The target was the bacterial signal transduction protein TRAP.

Target sequence: MYIVTNRIKMKKGFAEKFAPMFTKGGALQEMKGFIKVETWNIQDIEDNDELHVNMWWETLEDFEVWKNSDAFKQAHNRGDSSKDQGESPMLGSEIVVAKVETTTE

Starting minibinder sequence: SMSLKEKVDLLRRVVEGFEEHAPEDPLYFMGYFVLIMEAKQEIDKSIDAIERRGGLSEEEEREFERLKRRYRRAKGRFSKAFMAAVDEYERENQ

A model of the two together, with the target as the first chain:
């Protein structure tokens, strides 16, 4: 069993606002090997928010099959003439992959 | 292995996919989000490697700065689309 985590640093106040976006999906819950998604609002951070989006998968292969689905590769190439998009509430991100070695169940 | 330019182009295309599909279907939201986060991580690694190595010619430095601006624009597009999806969700769940 594996956990794929997106650690998202963001401006203070945004973790609570963003969290529902990651748990509203039903179709992901039906993917082969998908176990659950859970968001963690990290506490005791003084100057920003940090949200962890954790996905549990039976195998990394099941995650890779899902991630590389043809459904996500149909973006149109339209070009972008926007010069600046304004300030983003997302300040940084990191992806961590972990194997679950033991659990109490 | 992909160049920095290719990685920035990929991010732009995936952000366009997010803009097109994310508000409509939770499956597309999570999938495009994951692809965007991975693309950002790969771009950040490339930028860090280039900056640590140094030694760019004037022409290479101009191109590097141009690619960093394109990267920032793609991140801004994503942030705008993400906030639009949040606003849509909040309206639907009142």
């Amino acid at each position: 069993m594996y956990i794929v985590t997106n650690r998202i640093k963001m401006k203070k106040g945004f973790a609570e606002k963003f969290a529902p976006m990651f748990t509203k999906g039903g179709a992901l819950q039906e993917m082969k090997g998908f176990i659950k998604v859970e968001t963690w609002n990290i506490q005791d951070i003084e100057d920003n928010d940090e949200l962890h989006v954790n996905m549990w998968w039976e195998t990394l292969e099941d995650f890779e099959v899902w991630k590389n689905s043809d459904a996500f590769k149909q973006a149109h190439n339209r070009g972008d003439s926007s010069k600046d998009q304004g300030e983003s509430p997302m300040l940084g991100s990191e992806i961590v992959v972990a194997k679950v070695e033991t659990t109490t169940e | 292995s992909m160049s920095l330019k290719e990685k920035v182009d990929l991010l732009r295309r995936v952000v366009e996919g997010f803009e097109e599909h994310a508000p409509e279907d939770p499956l597309y939201f999570m999938g495009y989000f994951v692809l965007i986060m991975e693309a950002k991580q790969e771009i950040d690694k490339s930028i860090d490697a280039i900056e640590r190595r140094g030694g760019l010619s004037e022409e290479e430095e101009r191109e590097f700065e141009r690619l960093k601006r394109r990267y920032r624009r793609a991140k801004g597009r994503f942030s705008k689309a993400f906030m639009a999806a949040v606003d849509e969700y909040e309206r639907e769940n009142q």

Every structure and binding outcome described here was computed, and none was measured.

Predicted binding after the binder mutations Gly31 to Ile and Ser79 to Asn was on par with that of the starting design, which remained the incumbent. In helix 2, Ile31 rested against target Trp66, which glycine had only grazed. In helix 3, Asn79 preserved serine's hydrogen bond to target Ser88. The added packing may have been offset elsewhere, as binder Tyr28 left target Ala71 and Phe72.

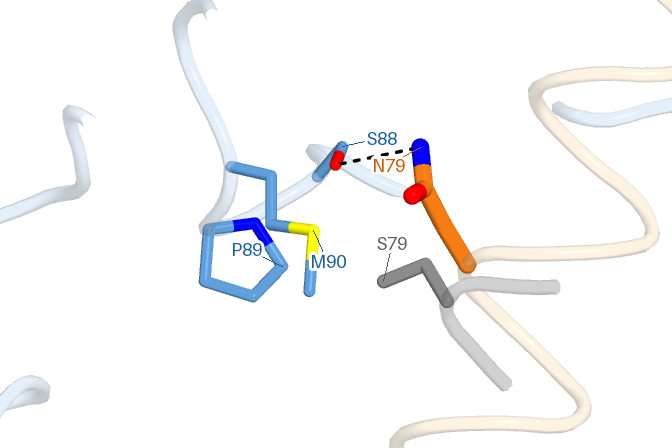
Ser79 to Asn beside target Ser88, Pro89 and Met90, with the old side chain gray, the new one orange and target residues blue. In every panel, a dashed line is a polar contact in that particular model; only those that persist from model to model count as bonds in the text.

The mutant combining Gly31 to Tyr and Phe33 to Lys was a large predicted regression from the incumbent. It could not be placed reliably on the target. Phe33, in helix 2, had lain against target Asn6, Ile8 and Phe22, a mostly nonpolar patch ill suited to a charge. Tyrosine may also have crowded position 31, and the two effects could not be separated.

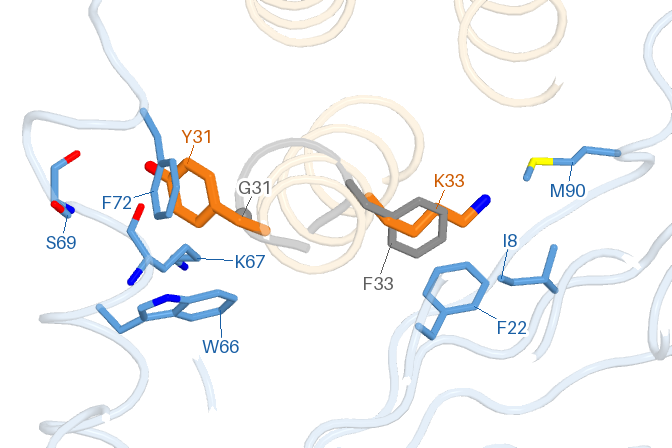
Phe33 to Lys and Gly31 to Tyr, overlaid on the earlier pose, near target Ile8, Phe22, Trp66 and Phe72.

With Val14 to Leu and Ala85 to Leu, modelled recognition of the target improved, and this mutant became the incumbent. The contacts did not explain why. Position 14, in helix 1, had no lasting target contact before or after, and position 85, in helix 3, still only brushed target Met21. Leucine may have stabilized the binder's own helices.

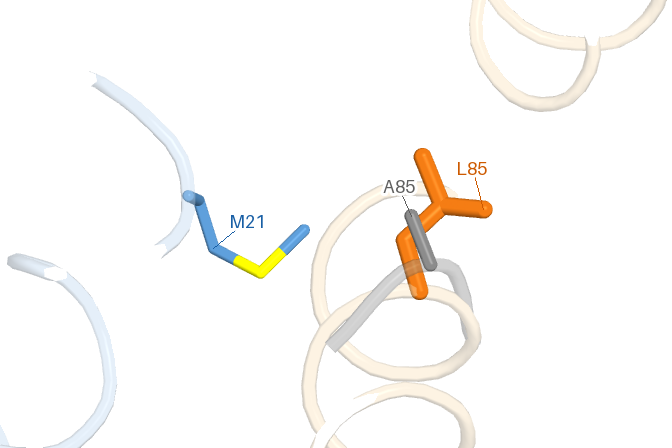
Ala85 to Leu beside target Met21.

Binding after Gly31 to Glu and Leu35 to Phe was predicted to be far worse than the incumbent's. Glu31 lay against target Trp66 and hydrogen-bonded to Ser69, while Phe35 kept leucine's partners, target Lys67 and Phe72. Binder Leu27 and Tyr28, however, both lost Phe72. The added bulk may have disturbed packing around that ring, or the carboxylate may have been costly to bury.

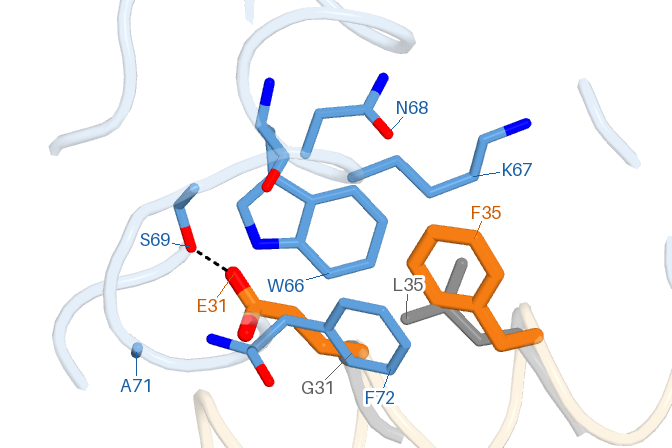
Gly31 to Glu and Leu35 to Phe near target Trp66, Lys67, Ser69 and Phe72.

Glu90 to Asp, in helix 3, brought no appreciable predicted change, and the incumbent stayed. Both acids formed a salt bridge with target Lys17, whose flexible side chain presumably accommodated the shorter partner.

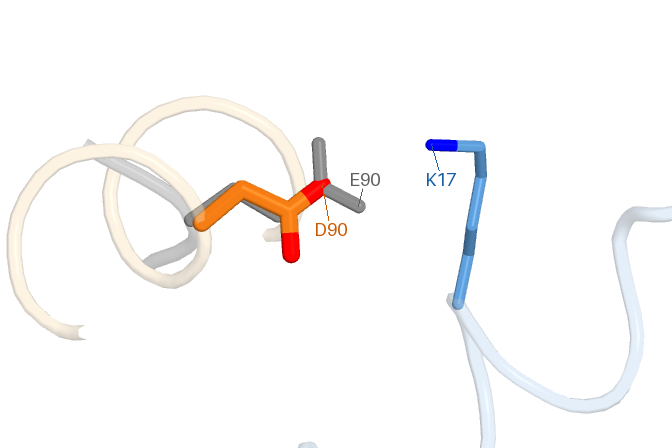
Glu90 to Asp beside target Lys17.

In the mutant carrying Pro26 to Tyr and Tyr89 to Phe, computed recognition was much poorer than in the incumbent, and no dependable binding geometry emerged. Pro26, at the start of helix 2, had fitted against target Lys24 and Gly25. Tyr89, in helix 3, had covered target Pro20, Met21 and Lys24. Replacing compact, rigid proline was the more drastic change, but the loss of tyrosine's hydroxyl could also have mattered.

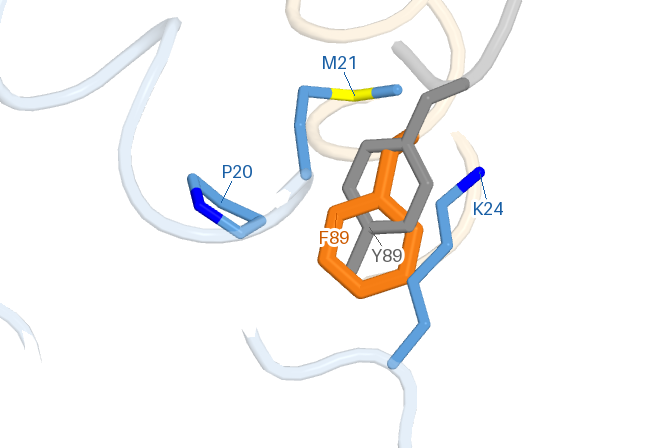
Tyr89 to Phe, overlaid on the earlier pose, near target Pro20, Met21 and Lys24.

After Glu16 to Ser and Leu35 to Arg, predicted binding surpassed the incumbent's, and both mutations were carried forward. In helix 1, glutamate had leaned on target Asn77, whereas the smaller serine hydrogen-bonded to the backbone of His76. Arg35 added a hydrogen bond to the backbone of target Lys67 but gave up Phe72. Binder Arg12 also engaged target Arg78 and Asp80, and binder Arg77 reached target Asp84. This comparison alone could not apportion the credit.

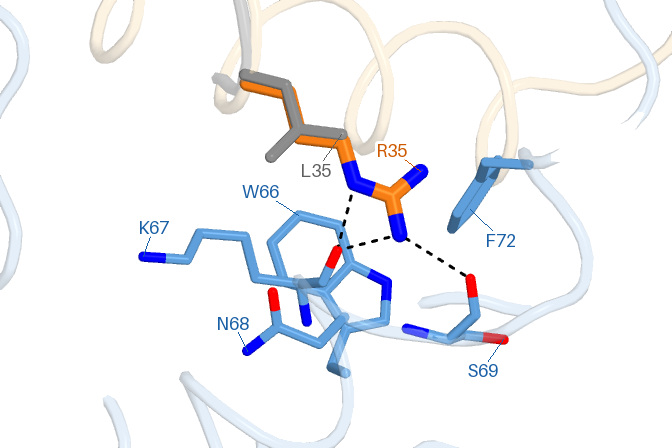
Leu35 to Arg near target Trp66, Lys67 and Phe72.

Phe29 to Asn with Arg77 to Asn marked a steep predicted decline from the incumbent. In helix 2, Phe29 had packed against target Met21 and Phe22, but asparagine scarcely reached Met21. In helix 3, position 77 traded contact with target Asp84 for a hydrogen bond to Ser82. Uncovering the hydrophobic patch seemed the likelier cost, although neither mutation was tested alone.

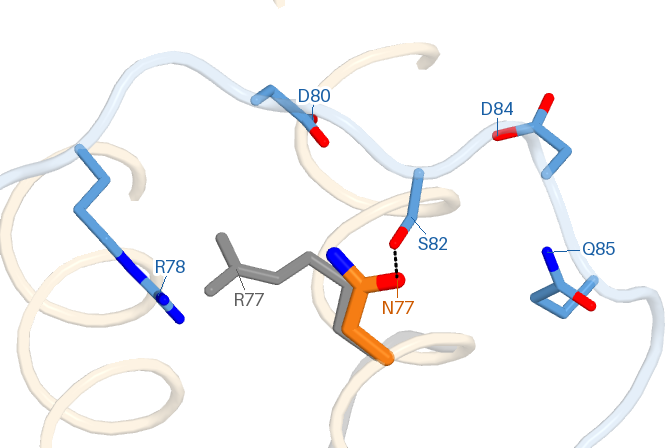
Arg77 to Asn near target Asp80, Ser82 and Asp84.

With Leu27 to Ile, in helix 2, modelled recognition about equalled that of the incumbent, which was retained. Both isomers nestled among target Ala27, Leu28, Met31 and Trp66, suggesting that hydrophobic volume mattered more here than the position of the branch.

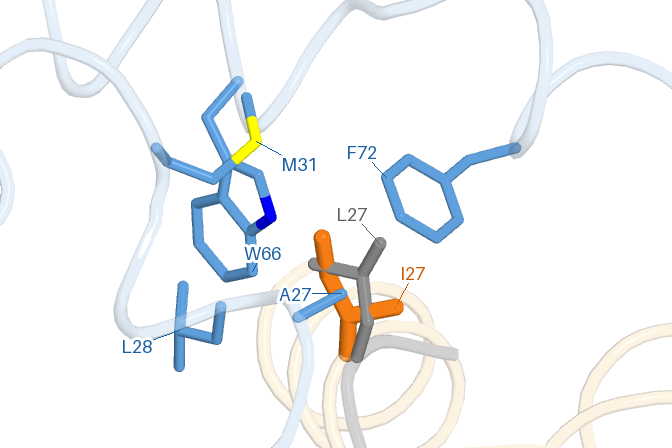
Leu27 to Ile among target Ala27, Leu28, Met31 and Trp66.

Binding after Phe29 to Tyr was predicted to fall far below the incumbent's. The new hydroxyl came with a hydrogen bond to the backbone of target Met21, but the ring lost Phe22, and binder Pro26 separated from target Lys24 and Gly25. Like asparagine, tyrosine brought polarity and forfeited Phe22. This single mutation suggested that a hydrogen bond was poor compensation for that nonpolar fit.

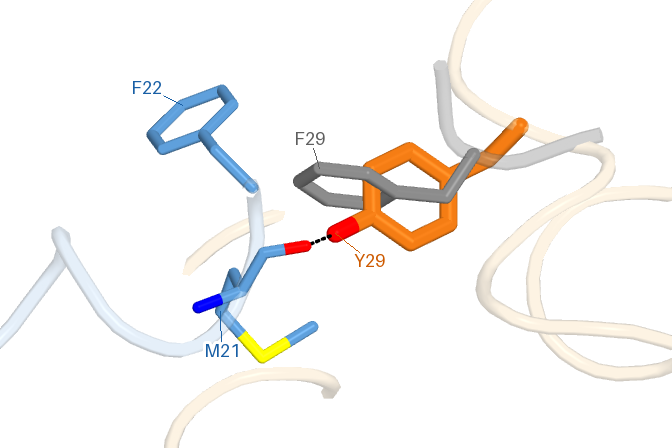
Phe29 to Tyr beside target Met21 and Phe22.

The pairing of Phe33 to Leu and Glu38 to Asp was a major computed regression from the incumbent. Leu33 kept target Phe22 but no longer reached Asn6 or Ile8. Asp38, also in helix 2, kept the salt bridge to target Lys67 but lost glutamate's packing against Lys67 and Ile95. Both mutations preserved chemical character while reducing size, so either may have left the interface underfilled.

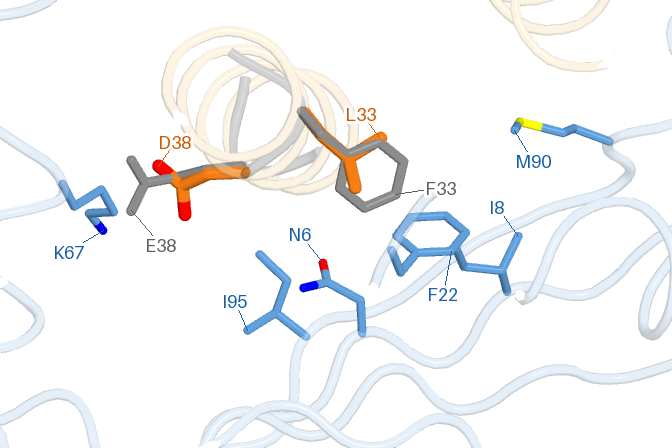
Phe33 to Leu and Glu38 to Asp near target Asn6, Ile8, Phe22, Lys67 and Ile95.

In the mutant with Glu20 to Arg and Gly31 to Asp, predicted recognition was far weaker than in the incumbent. Both original residues had touched the target only lightly. Now Arg20, in helix 1, approached target Arg78, and Asp31 approached target Asp70. Repulsion between like charges at either site could have accounted for the decline. Binder Leu27 also lost target Trp66.

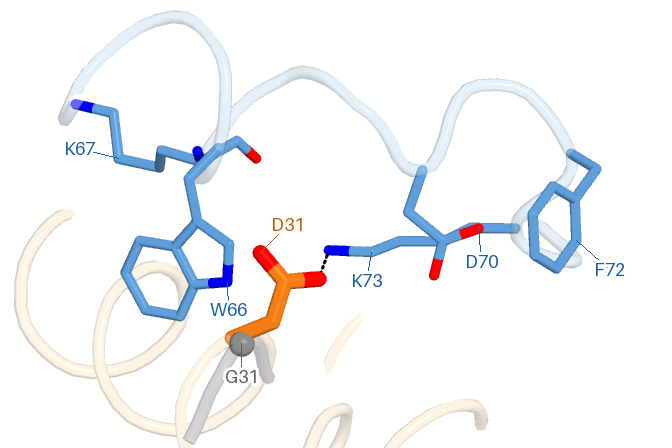
Gly31 to Asp near target Trp66, Lys67 and Asp70.

Predicted binding after Arg12 to Ala matched the incumbent's, and the mutation was not kept. Alanine, in helix 1, surrendered both the hydrogen bond to the backbone of target Arg78 and the salt bridge with Asp80. Such polar contacts compete with water, which may explain their small net worth.

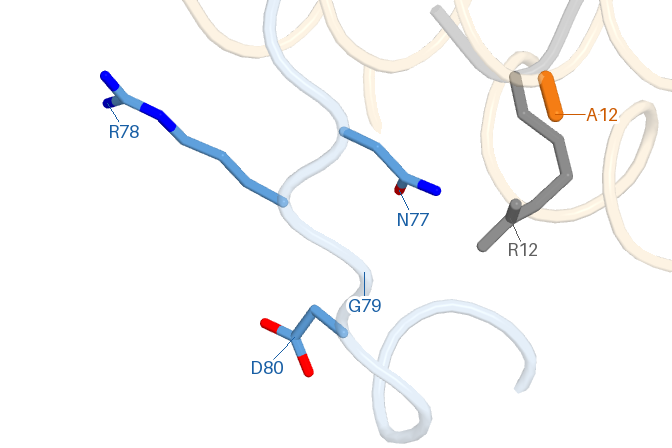
Arg12 to Ala near target Arg78 and Asp80.

The reversion Arg35 to Leu was a predicted improvement and became the incumbent. Leucine gave up the backbone hydrogen bond to target Lys67 but packed against both Lys67 and Phe72. Binder Leu27 regained Phe72, Tyr28 regained target Ala71, and Tyr32 hydrogen-bonded to the backbone of target Gln74. A medium-sized nonpolar side chain apparently suited this cluster better. By inference, the earlier gain had come from Glu16 to Ser, despite the accompanying arginine.

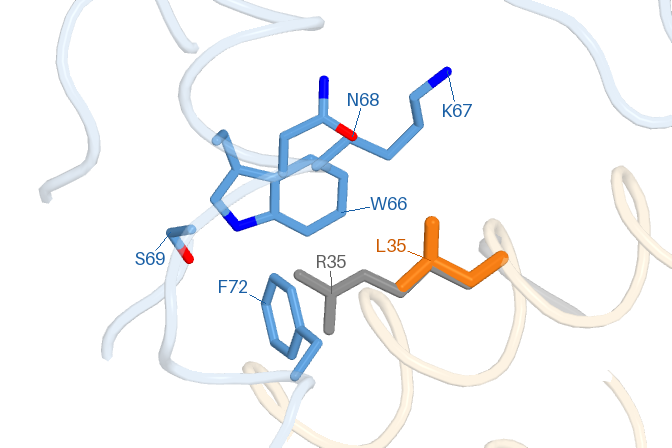
Arg35 to Leu near target Trp66, Lys67 and Phe72.

With Gly31 to Phe and Leu85 to His, computed recognition was much poorer than in the incumbent. Phe31 contacted target Trp66, Lys67, Ala71 and Phe72, while His85 replaced a glancing contact with target Met21 by a hydrogen bond to Lys24. These additions did not explain the decline. Binder Pro26 lost target Lys24 and Arg12 lost its polar partners, perhaps because one of the new rings shifted the fit.

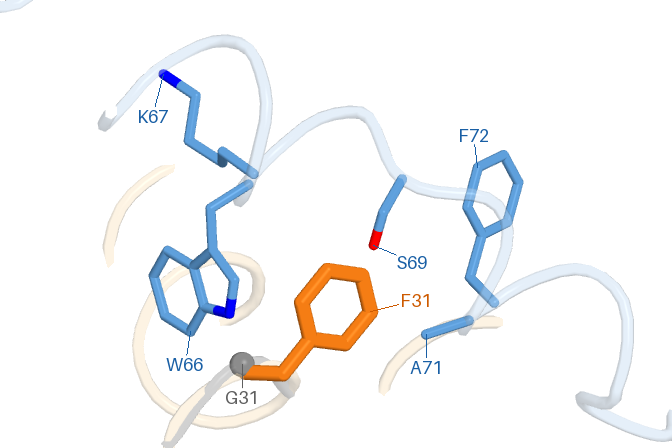
Gly31 to Phe near target Trp66, Lys67, Ala71 and Phe72.

Binding after Leu14 to Lys and Ser79 to Ala was predicted to be level with that of the incumbent, which stayed. Lys14 hydrogen-bonded to the backbone of target Phe72, a residue leucine had hardly touched. Ala79 lost the hydrogen bond to target Ser88 but still lay against it. Either both changes were minor or they cancelled.

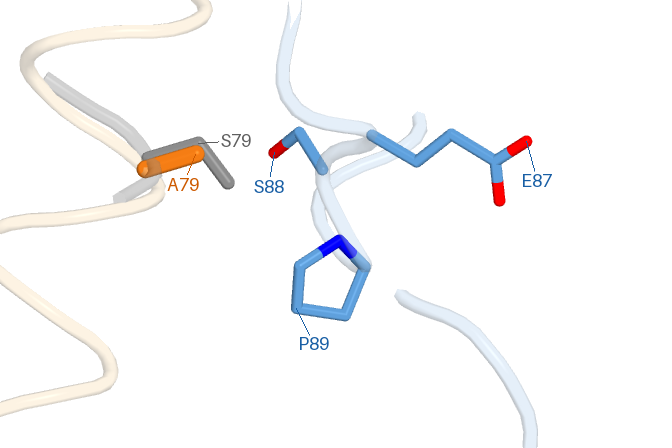
Ser79 to Ala beside target Glu87, Ser88 and Pro89.

The best design overall carried Val14 to Leu, Glu16 to Ser and Ala85 to Leu. Its modelled interface was confident, and its predicted binding was far better than that of the starting design.

Final sequence: SMSLKEKVDLLRRLVSGFEEHAPEDPLYFMGYFVLIMEAKQEIDKSIDAIERRGGLSEEEEREFERLKRRYRRAKGRFSKAFMALVDEYERENQ

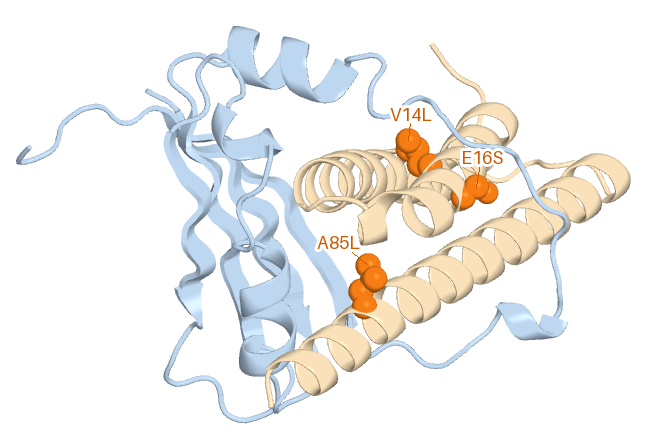
The final complex, with the target pale blue, the binder pale orange and the side chains that differ from the start as orange spheres.

The predictions favored a closely fitted hydrophobic core. In binder helix 2, this meant Phe29 and Phe33 against target Phe22, Met30 and Val34 against Trp66, leucine or isoleucine at 27, and leucine at 35 beside target Phe72, with Pro26 retained at the helix start. In helix 3, the untested Phe78, Phe82, Met83 and Val86 covered a surface including target Phe18, Met21 and Met90, with binder Tyr89 alongside. At the margins, the predictions favored a small polar serine at 16, leucines at 14 and 85 as a pair, and acids at 38 and 90 facing target Lys67 and Lys17. Positions 12 and 79 appeared tolerant.

The predictions disfavored polar groups at 29 most directly. Paired mutations also cautioned against shrinking 33 or 38, charging 33, placing a positive charge at 20, and putting aromatic or acidic residues at 31, where glycine sufficed and isoleucine was tolerated. An added hydrogen bond did not compensate when it came at the expense of packing around target Phe22 or Phe72.